The target was a Barstar (barnase inhibitor) domain-containing protein from Actinomycetes.

Target sequence: MQLTDLPQAKAWVAEVGTFDLRTFTLSNVSIAEACAVATLMSPEFIEYRGCILLRFVFDALDASGVDTWIDHFRGDVQAVETMVNHIHLWEFFKSQSEDEDEALVDLARRMATSWKCSARSQFPERVFAVEFDDGTNDYGPTLAIHTV

Starting minibinder: SHKSLFELFSEFAKSQGFKNVKDFTDNSSEEDVSKLIDYLRENLPELSKDEILFNLSWYFAKDSPQFKLIFEEFK

Structure prediction before any mutation:
């Protein structure tokens, strides 16, 4: 699914007469929206109590919240990472068409590759597995990352 | 069509007389949170109880009784 195949891009071309990524982005994407997407695409990871965790989740829970989850799993690092580093794309992006459903799956697949690269770059001594599901379970695409 | 956990949370809060999600997180009782958890489990059957509780915990202040209640559901 190409960006130019999406309803918003088609409507833009109908109004403007052509598609150009520069002018589309300038007109339709705020800096805040771009920074949010960049954080999701190329997240920072942190090491905390032996777990490699998504920074944006850690910041939402802080150390006290994460401690409670680590204690719940009795220090099972992979179990903690699987819980904490797991997202449903529907919680971040609203799809309003089948074309957007397909584009969201493609976006999630790109995120999976980017997460693995980002984690390896930040923690080159660790090995990571990324788990991706294309949303056949009726709640949109999912993505998780943990150490092996 | 399917709704996100946040959208369902927002709808529930309003149905219970709260202005919005923030009003709920600031002013709800433990009973209100328990009812919300039941509502979310009923309306998000594809998510496990643990997934619902973890994702719900994102919205509450970490020193709040609501946050503590959410974690006690795992104990």
């Amino acid at each position: 699914m190409q960006l130019t195949d999406l309803p918003q891009a088609k409507a833009w071309v109908a109004e403007v007469g052509t598609f150009d990524l520069r002018t589309f982005t300038l007109s339709n994407v705020s800096i805040a929206e771009a920074c949010a997407v960049a954080t999701l695409m190329s997240p920072e990871f942190i090491e905390y109590r032996g777990c490699i965790l998504l920074r944006f989740v850690f910041d939402a829970l802080d150390a006290s919240g994460v401690d409670t989850w680590i204690d719940h799993f009795r220090g099972d690092v992979q179990a903690v990472e699987t819980m904490v580093n797991h997202i449903h794309l529907w919680e971040f992006f609203k799809s309003q068409s089948e074309d957007e459903d397909e584009a969201l799956v493609d976006l999630a697949r790109r995120m999976a590759t980017s997460w693995k690269c980002s984690a390896r770059s930040q923690f080159p001594e660790r090995v990571f597995a990324v788990e991706f599901d294309d949303g056949t379970n009726d709640y949109g695409p999912t993505l998780a990352i943990h150490t092996v | 069509s399917h709704k996100s956990l946040f959208e369902l949370f927002s709808e529930f809060a309003k149905s219970q007389g709260f202005k919005n999600v923030k009003d709920f997180t600031d002013n709800s009782s433990e009973e209100d949170v328990s009812k919300l958890i039941d509502y979310l489990r009923e309306n998000l059957p594809e998510l496990s109880k643990d997934e619902i509780l973890f994702n719900l915990s994102w919205y509450f202040a970490k020193d709040s009784p609501q946050f503590k209640l959410i974690f006690e559901e795992f104990k």

All structures and binding outcomes described here were computed rather than measured.

## Design 1: H2Y

For this binder, H2Y was predicted to be binding-neutral. The loop histidine had rested against target W90. Tyrosine kept that contact, reached target K94 and hydrogen-bonded to the backbone of target F93 and S95. The added contacts brought no clear benefit, and H2 stayed.

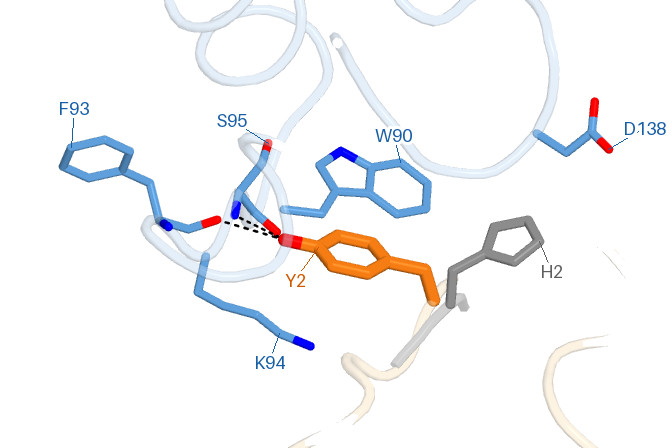
H2Y, with the old side chain in gray, the new one in orange, and target W90, F93, K94, S95 and D138 in blue. In every panel, a dashed line is a polar contact in that particular model; the discussion ignores those that don't recur across predictions.

## Design 2: E7D

With E7D in the binder's first helix, predicted affinity was neither gained nor lost. The shorter aspartate gave up glutamate's packing against target K94 but preserved the salt bridge, suggesting that either acid could serve. E7 was retained.

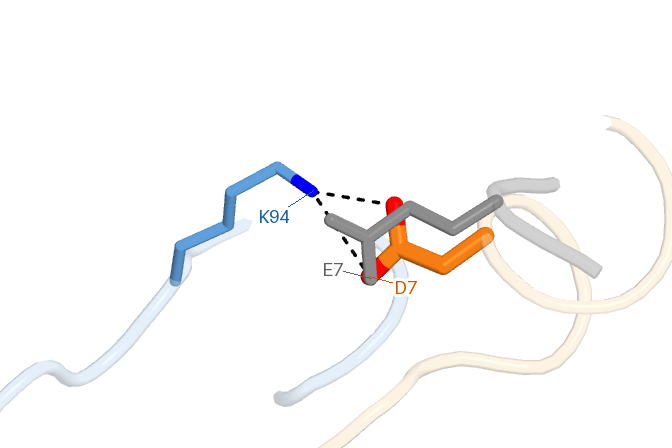
E7D beside target K94.

## Design 3: F54N

For the F54N variant, modelled binding deteriorated sharply. In the binder's fourth helix, F54 had nestled among target V57, L61, W69, M83 and V84. The variant could not be placed reliably, plausibly because a small polar amide is a poor partner for that hydrophobic patch. F54 stayed.

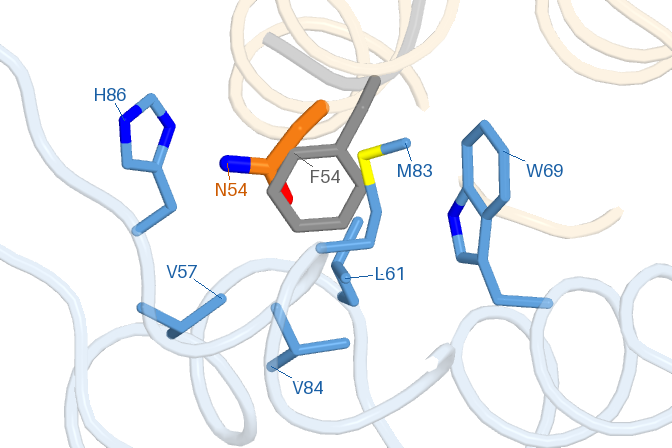
F54N overlaid on the earlier design's pose, among target V57, L61, W69, M83, V84 and H86.

## Design 4: L5F and F6R

Pairing L5F with F6R gave a binder predicted to be far looser than the running best. In helix 1, the L5 backbone had hydrogen-bonded to target E91 and Y139, while F6 only grazed E91. With no trustworthy model of the new complex, neither replacement could be singled out, and both were dropped.

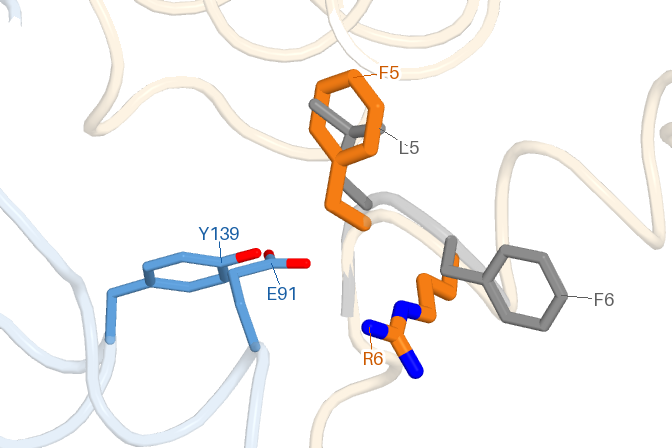
L5F and F6R overlaid on the earlier design's pose, near target E91 and Y139.

## Design 5: F54W and F71H

For the variant carrying F54W and F71H, binding was expected to be weaker than the running best's. Binder F54 had occupied the hydrophobic patch, and F71 in helix 5 had leaned on target T68 and W69. The new arrangement was uncertain. Tryptophan may have been too bulky, or histidine too polar, and neither was kept.

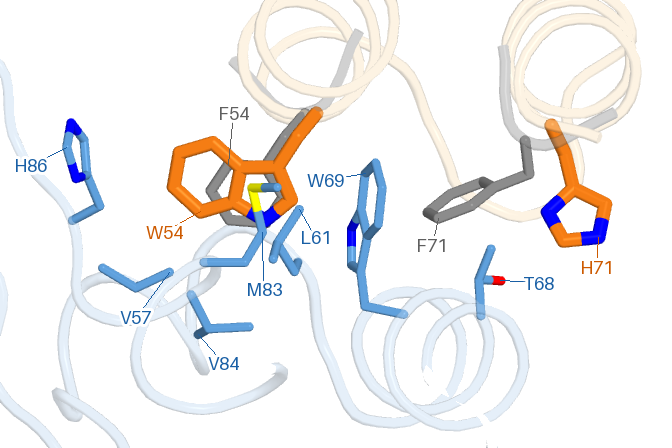
F54W and F71H with target V57, L61, T68, W69, M83 and V84.

## Design 6: H2I

For this binder, H2I was predicted to hinder binding and was set aside. Histidine had touched target W90, but the isoleucine variant had no dependable placement. Since tyrosine was tolerated, a flat ring capable of hydrogen bonding may suit this spot better than a branched hydrocarbon.

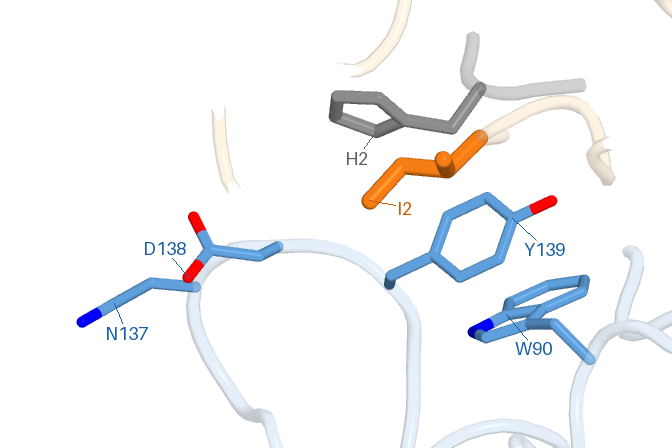
H2I near target W90, N137, D138 and Y139.

## Design 7: W58L

As a result of W58L, the binder gained predicted affinity and became the running best. The helix 4 tryptophan had covered target F56, V57 and A60. Leucine instead met target A60 and L61, while binder F74 picked up target F73. A smaller hydrophobic side chain may have let the helices settle together more comfortably.

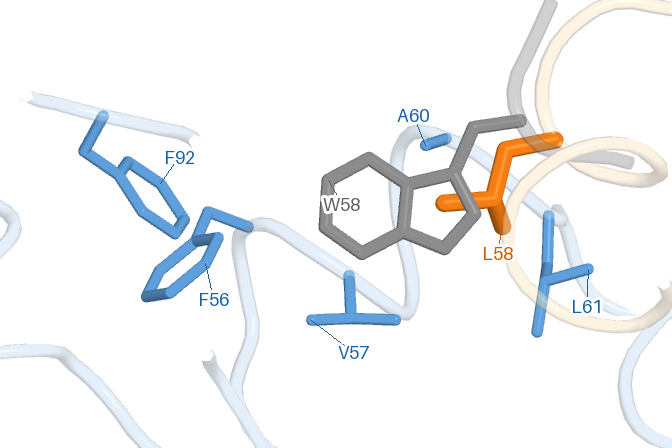
W58L with target F56, V57, A60, L61 and F92.

## Design 8: E46Q and F74A

With E46Q and F74A together, modelled binding improved, and both were carried forward. Like the loop glutamate before it, Q46 lay against target D138 and Y139, but it added a hydrogen bond to the D138 backbone. Removing a negative charge beside that aspartate may have eased repulsion.

In helix 5, A74 kept only target W69, giving up H72, F73 and M83, while binder S57 gained a hydrogen bond to W69. The contributions of the two replacements could not be separated.

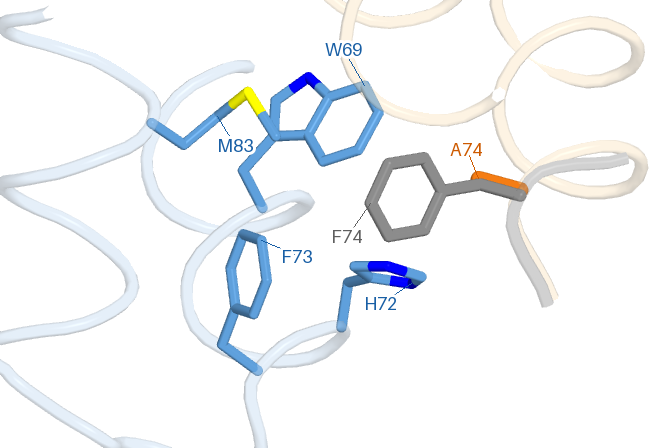
F74A with target W69, H72, F73 and M83.

## Design 9: K62P

K62P left the binder on par with the running best in the predictions. This loop position traded lysine's contact with target L61 for proline's with S64 and G65. Meanwhile, binder Q46 lost its hydrogen bond to target D138, perhaps offsetting any gain. The running best was unchanged.

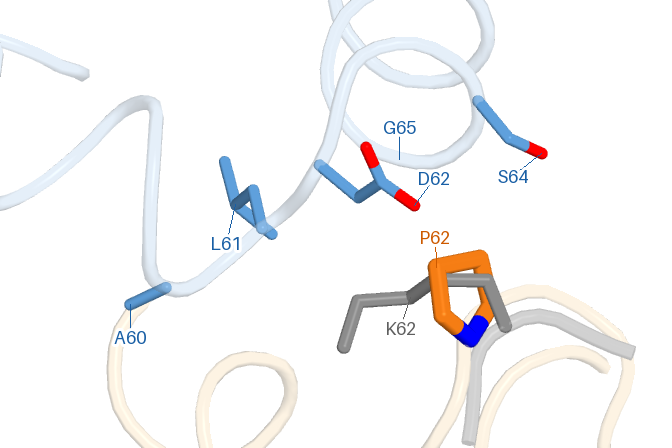
K62P with target A60, L61, D62, S64 and G65.

## Design 10: E7Y and L53F

With E7Y and L53F, binding was expected to be weaker than the running best's. Tyrosine gave up the salt bridge to target K94, and binder position 53 only brushed target W69 before and after. Binder S57 also lost its hydrogen bond to W69. The missing charge pair was a plausible cause, though not isolated, and both replacements were discarded.

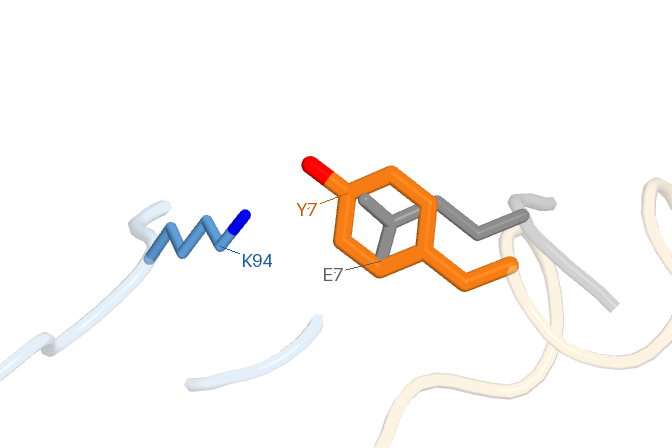
E7Y beside target K94.

## Design 11: L5K and S57N

Together, L5K and S57N were predicted to hinder binding severely, so neither was kept. Binder K5 preserved the backbone hydrogen bonds to target E91 and Y139 and added a salt bridge to E91. In helix 4, N57 still hydrogen-bonded to target W69. These local contacts did not explain the drop, although binder H2 and L47 lost some of theirs.

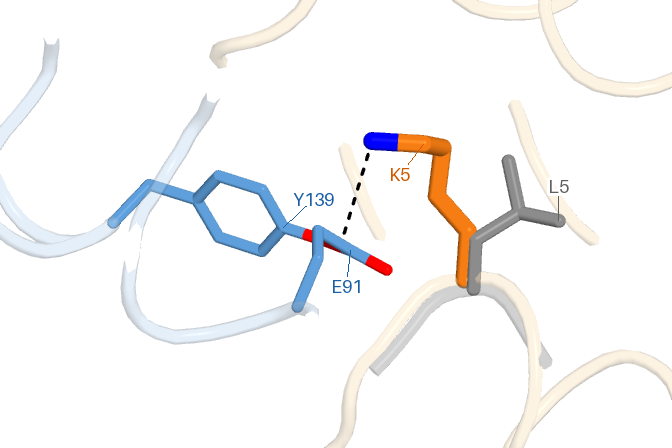
L5K with target E91 and Y139.

## Design 12: F71M

As a result of F71M, predicted affinity rose, giving a new running best. Binder F71 had been touching target T68 and H72, and methionine reached W69 as well. Its flexible chain may have followed the target helix better than a rigid ring, even though binder H2 lost a hydrogen bond to the target's W90 backbone.

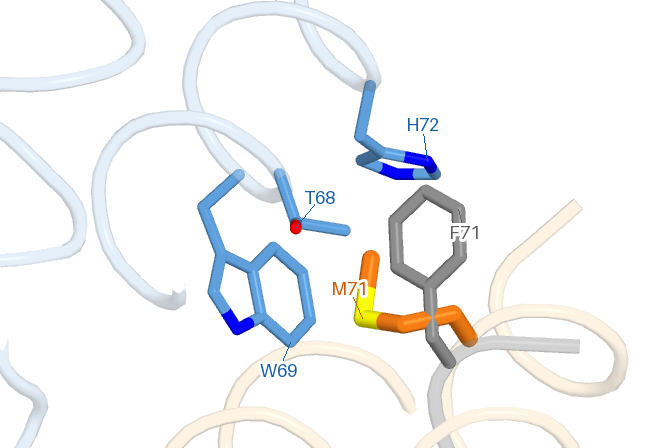
F71M with target T68, W69 and H72.

## Design 13: K3M

For the K3M variant, modelled binding persisted essentially unchanged. The binder's loop lysine had hydrogen-bonded through its backbone to target Y139, whereas methionine only skimmed target K94 and Y139. That bond appeared dispensable here, and K3 stayed.

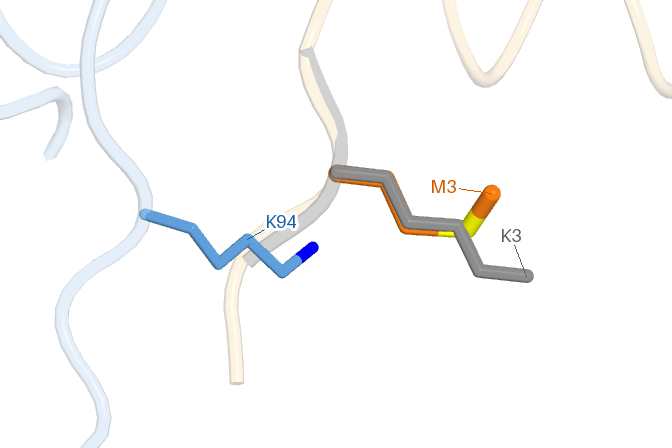
K3M near target K94.

## Design 14: K62P

K62P, now on a binder carrying M71, was predicted to bind more tightly than the running best and took its place. Lysine had touched target G65, and proline met both S64 and G65. This time binder Q46 lost no hydrogen bond, and binder F67 gained contact with target L61. Proline may have stiffened the loop, with a benefit that depended on the surrounding sequence.

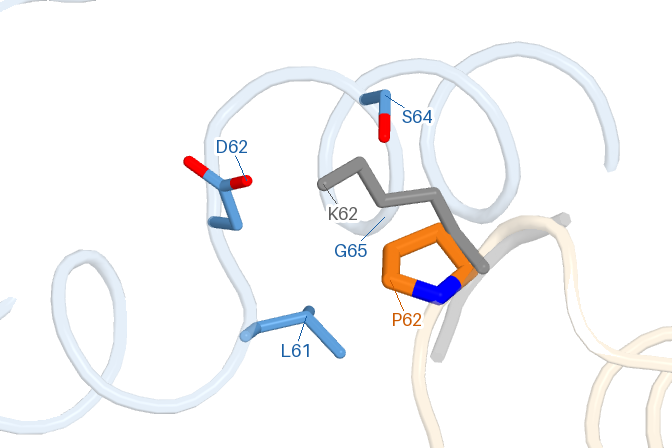
K62P with target L61, D62, S64 and G65.

## Design 15: L47N

For the L47N variant, binding was expected to be weaker than the running best's. The loop leucine had lain against target H88 and Y139, but asparagine kept only Y139. Binder K3 and L5 lost their hydrogen bonds to Y139, and binder E51 its bond to H88, though binder Q46 gained one to Y139. Leucine, which may have held this region in register, was retained.

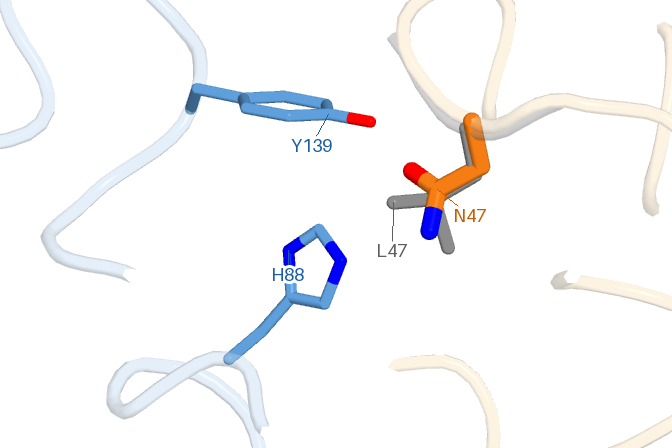
L47N with target H88 and Y139.

## Design 16: K3R

For this binder, K3R was computed to be binding-neutral and was not adopted. Arginine made the same backbone hydrogen bond to target Y139 as lysine. Together with K3M, this suggested that the side chain here mattered little.

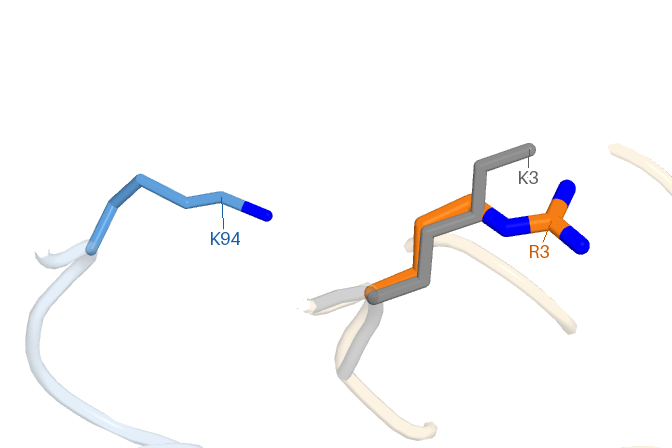
K3R near target K94.

## Design 17: F54L and F67D

With F54L and F67D, a great deal of predicted affinity was lost. Binder L54 still met target W69, M83 and V84 but no longer reached V57 or L61. In helix 5, F67 had covered target L61, G65 and T68, whereas aspartate found no lasting partner. Either loss of hydrophobic coverage could have contributed, and neither replacement was kept.

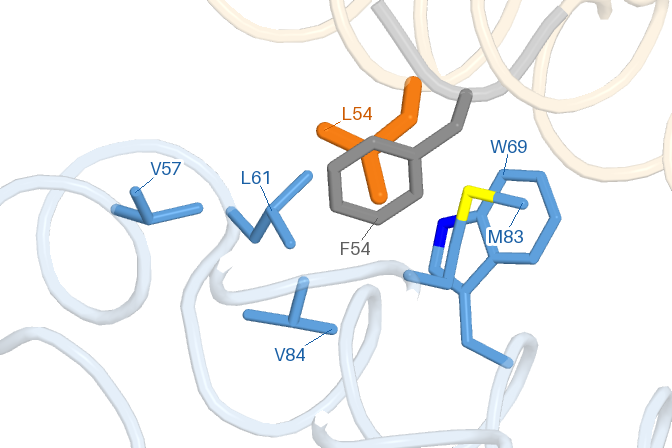
F54L among target V57, L61, W69, M83 and V84.

## What the predictions favored

The overall best was design 14, which combined E46Q, W58L, K62P, F71M and F74A and was predicted to bind far better than the start.

Final sequence: SHKSLFELFSEFAKSQGFKNVKDFTDNSSEEDVSKLIDYLRENLPQLSKDEILFNLSLYFAPDSPQFKLIMEEAK

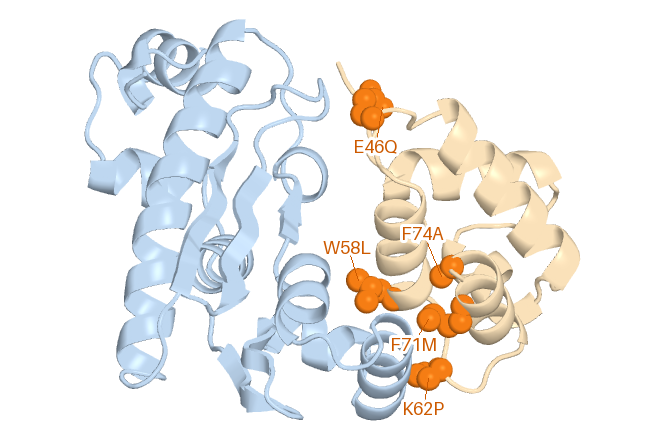
The final complex, with the target in pale blue, the binder in pale orange and side chains that differ from the start as orange spheres.

The predictions favored a hydrophobic center, with binder F54 against target V57, L61, W69, M83 and V84, and binder F67 alongside. Around it, bigger was not always better: leucine beat tryptophan at binder position 58, and methionine beat phenylalanine at 71. Proline at 62 helped once M71 was present.

Elsewhere, the favored binder placed L47 against target H88 and Y139, a ring at position 2 beside target W90, and an acid at 7 opposite target K94. Neutral Q46 and small A74 were favored as a pair. Hydrogen bonds linked binder E51 to target H86 and H88, binder S57 to target W69, and the binder's L5 backbone to target E91 and Y139.

The clearest things to avoid in the binder were asparagine at 54 or 47 and isoleucine at 2. Replacing L5, removing the acid at 7 and putting a charge at 67 also looked unfavorable, though each was tested only alongside another replacement.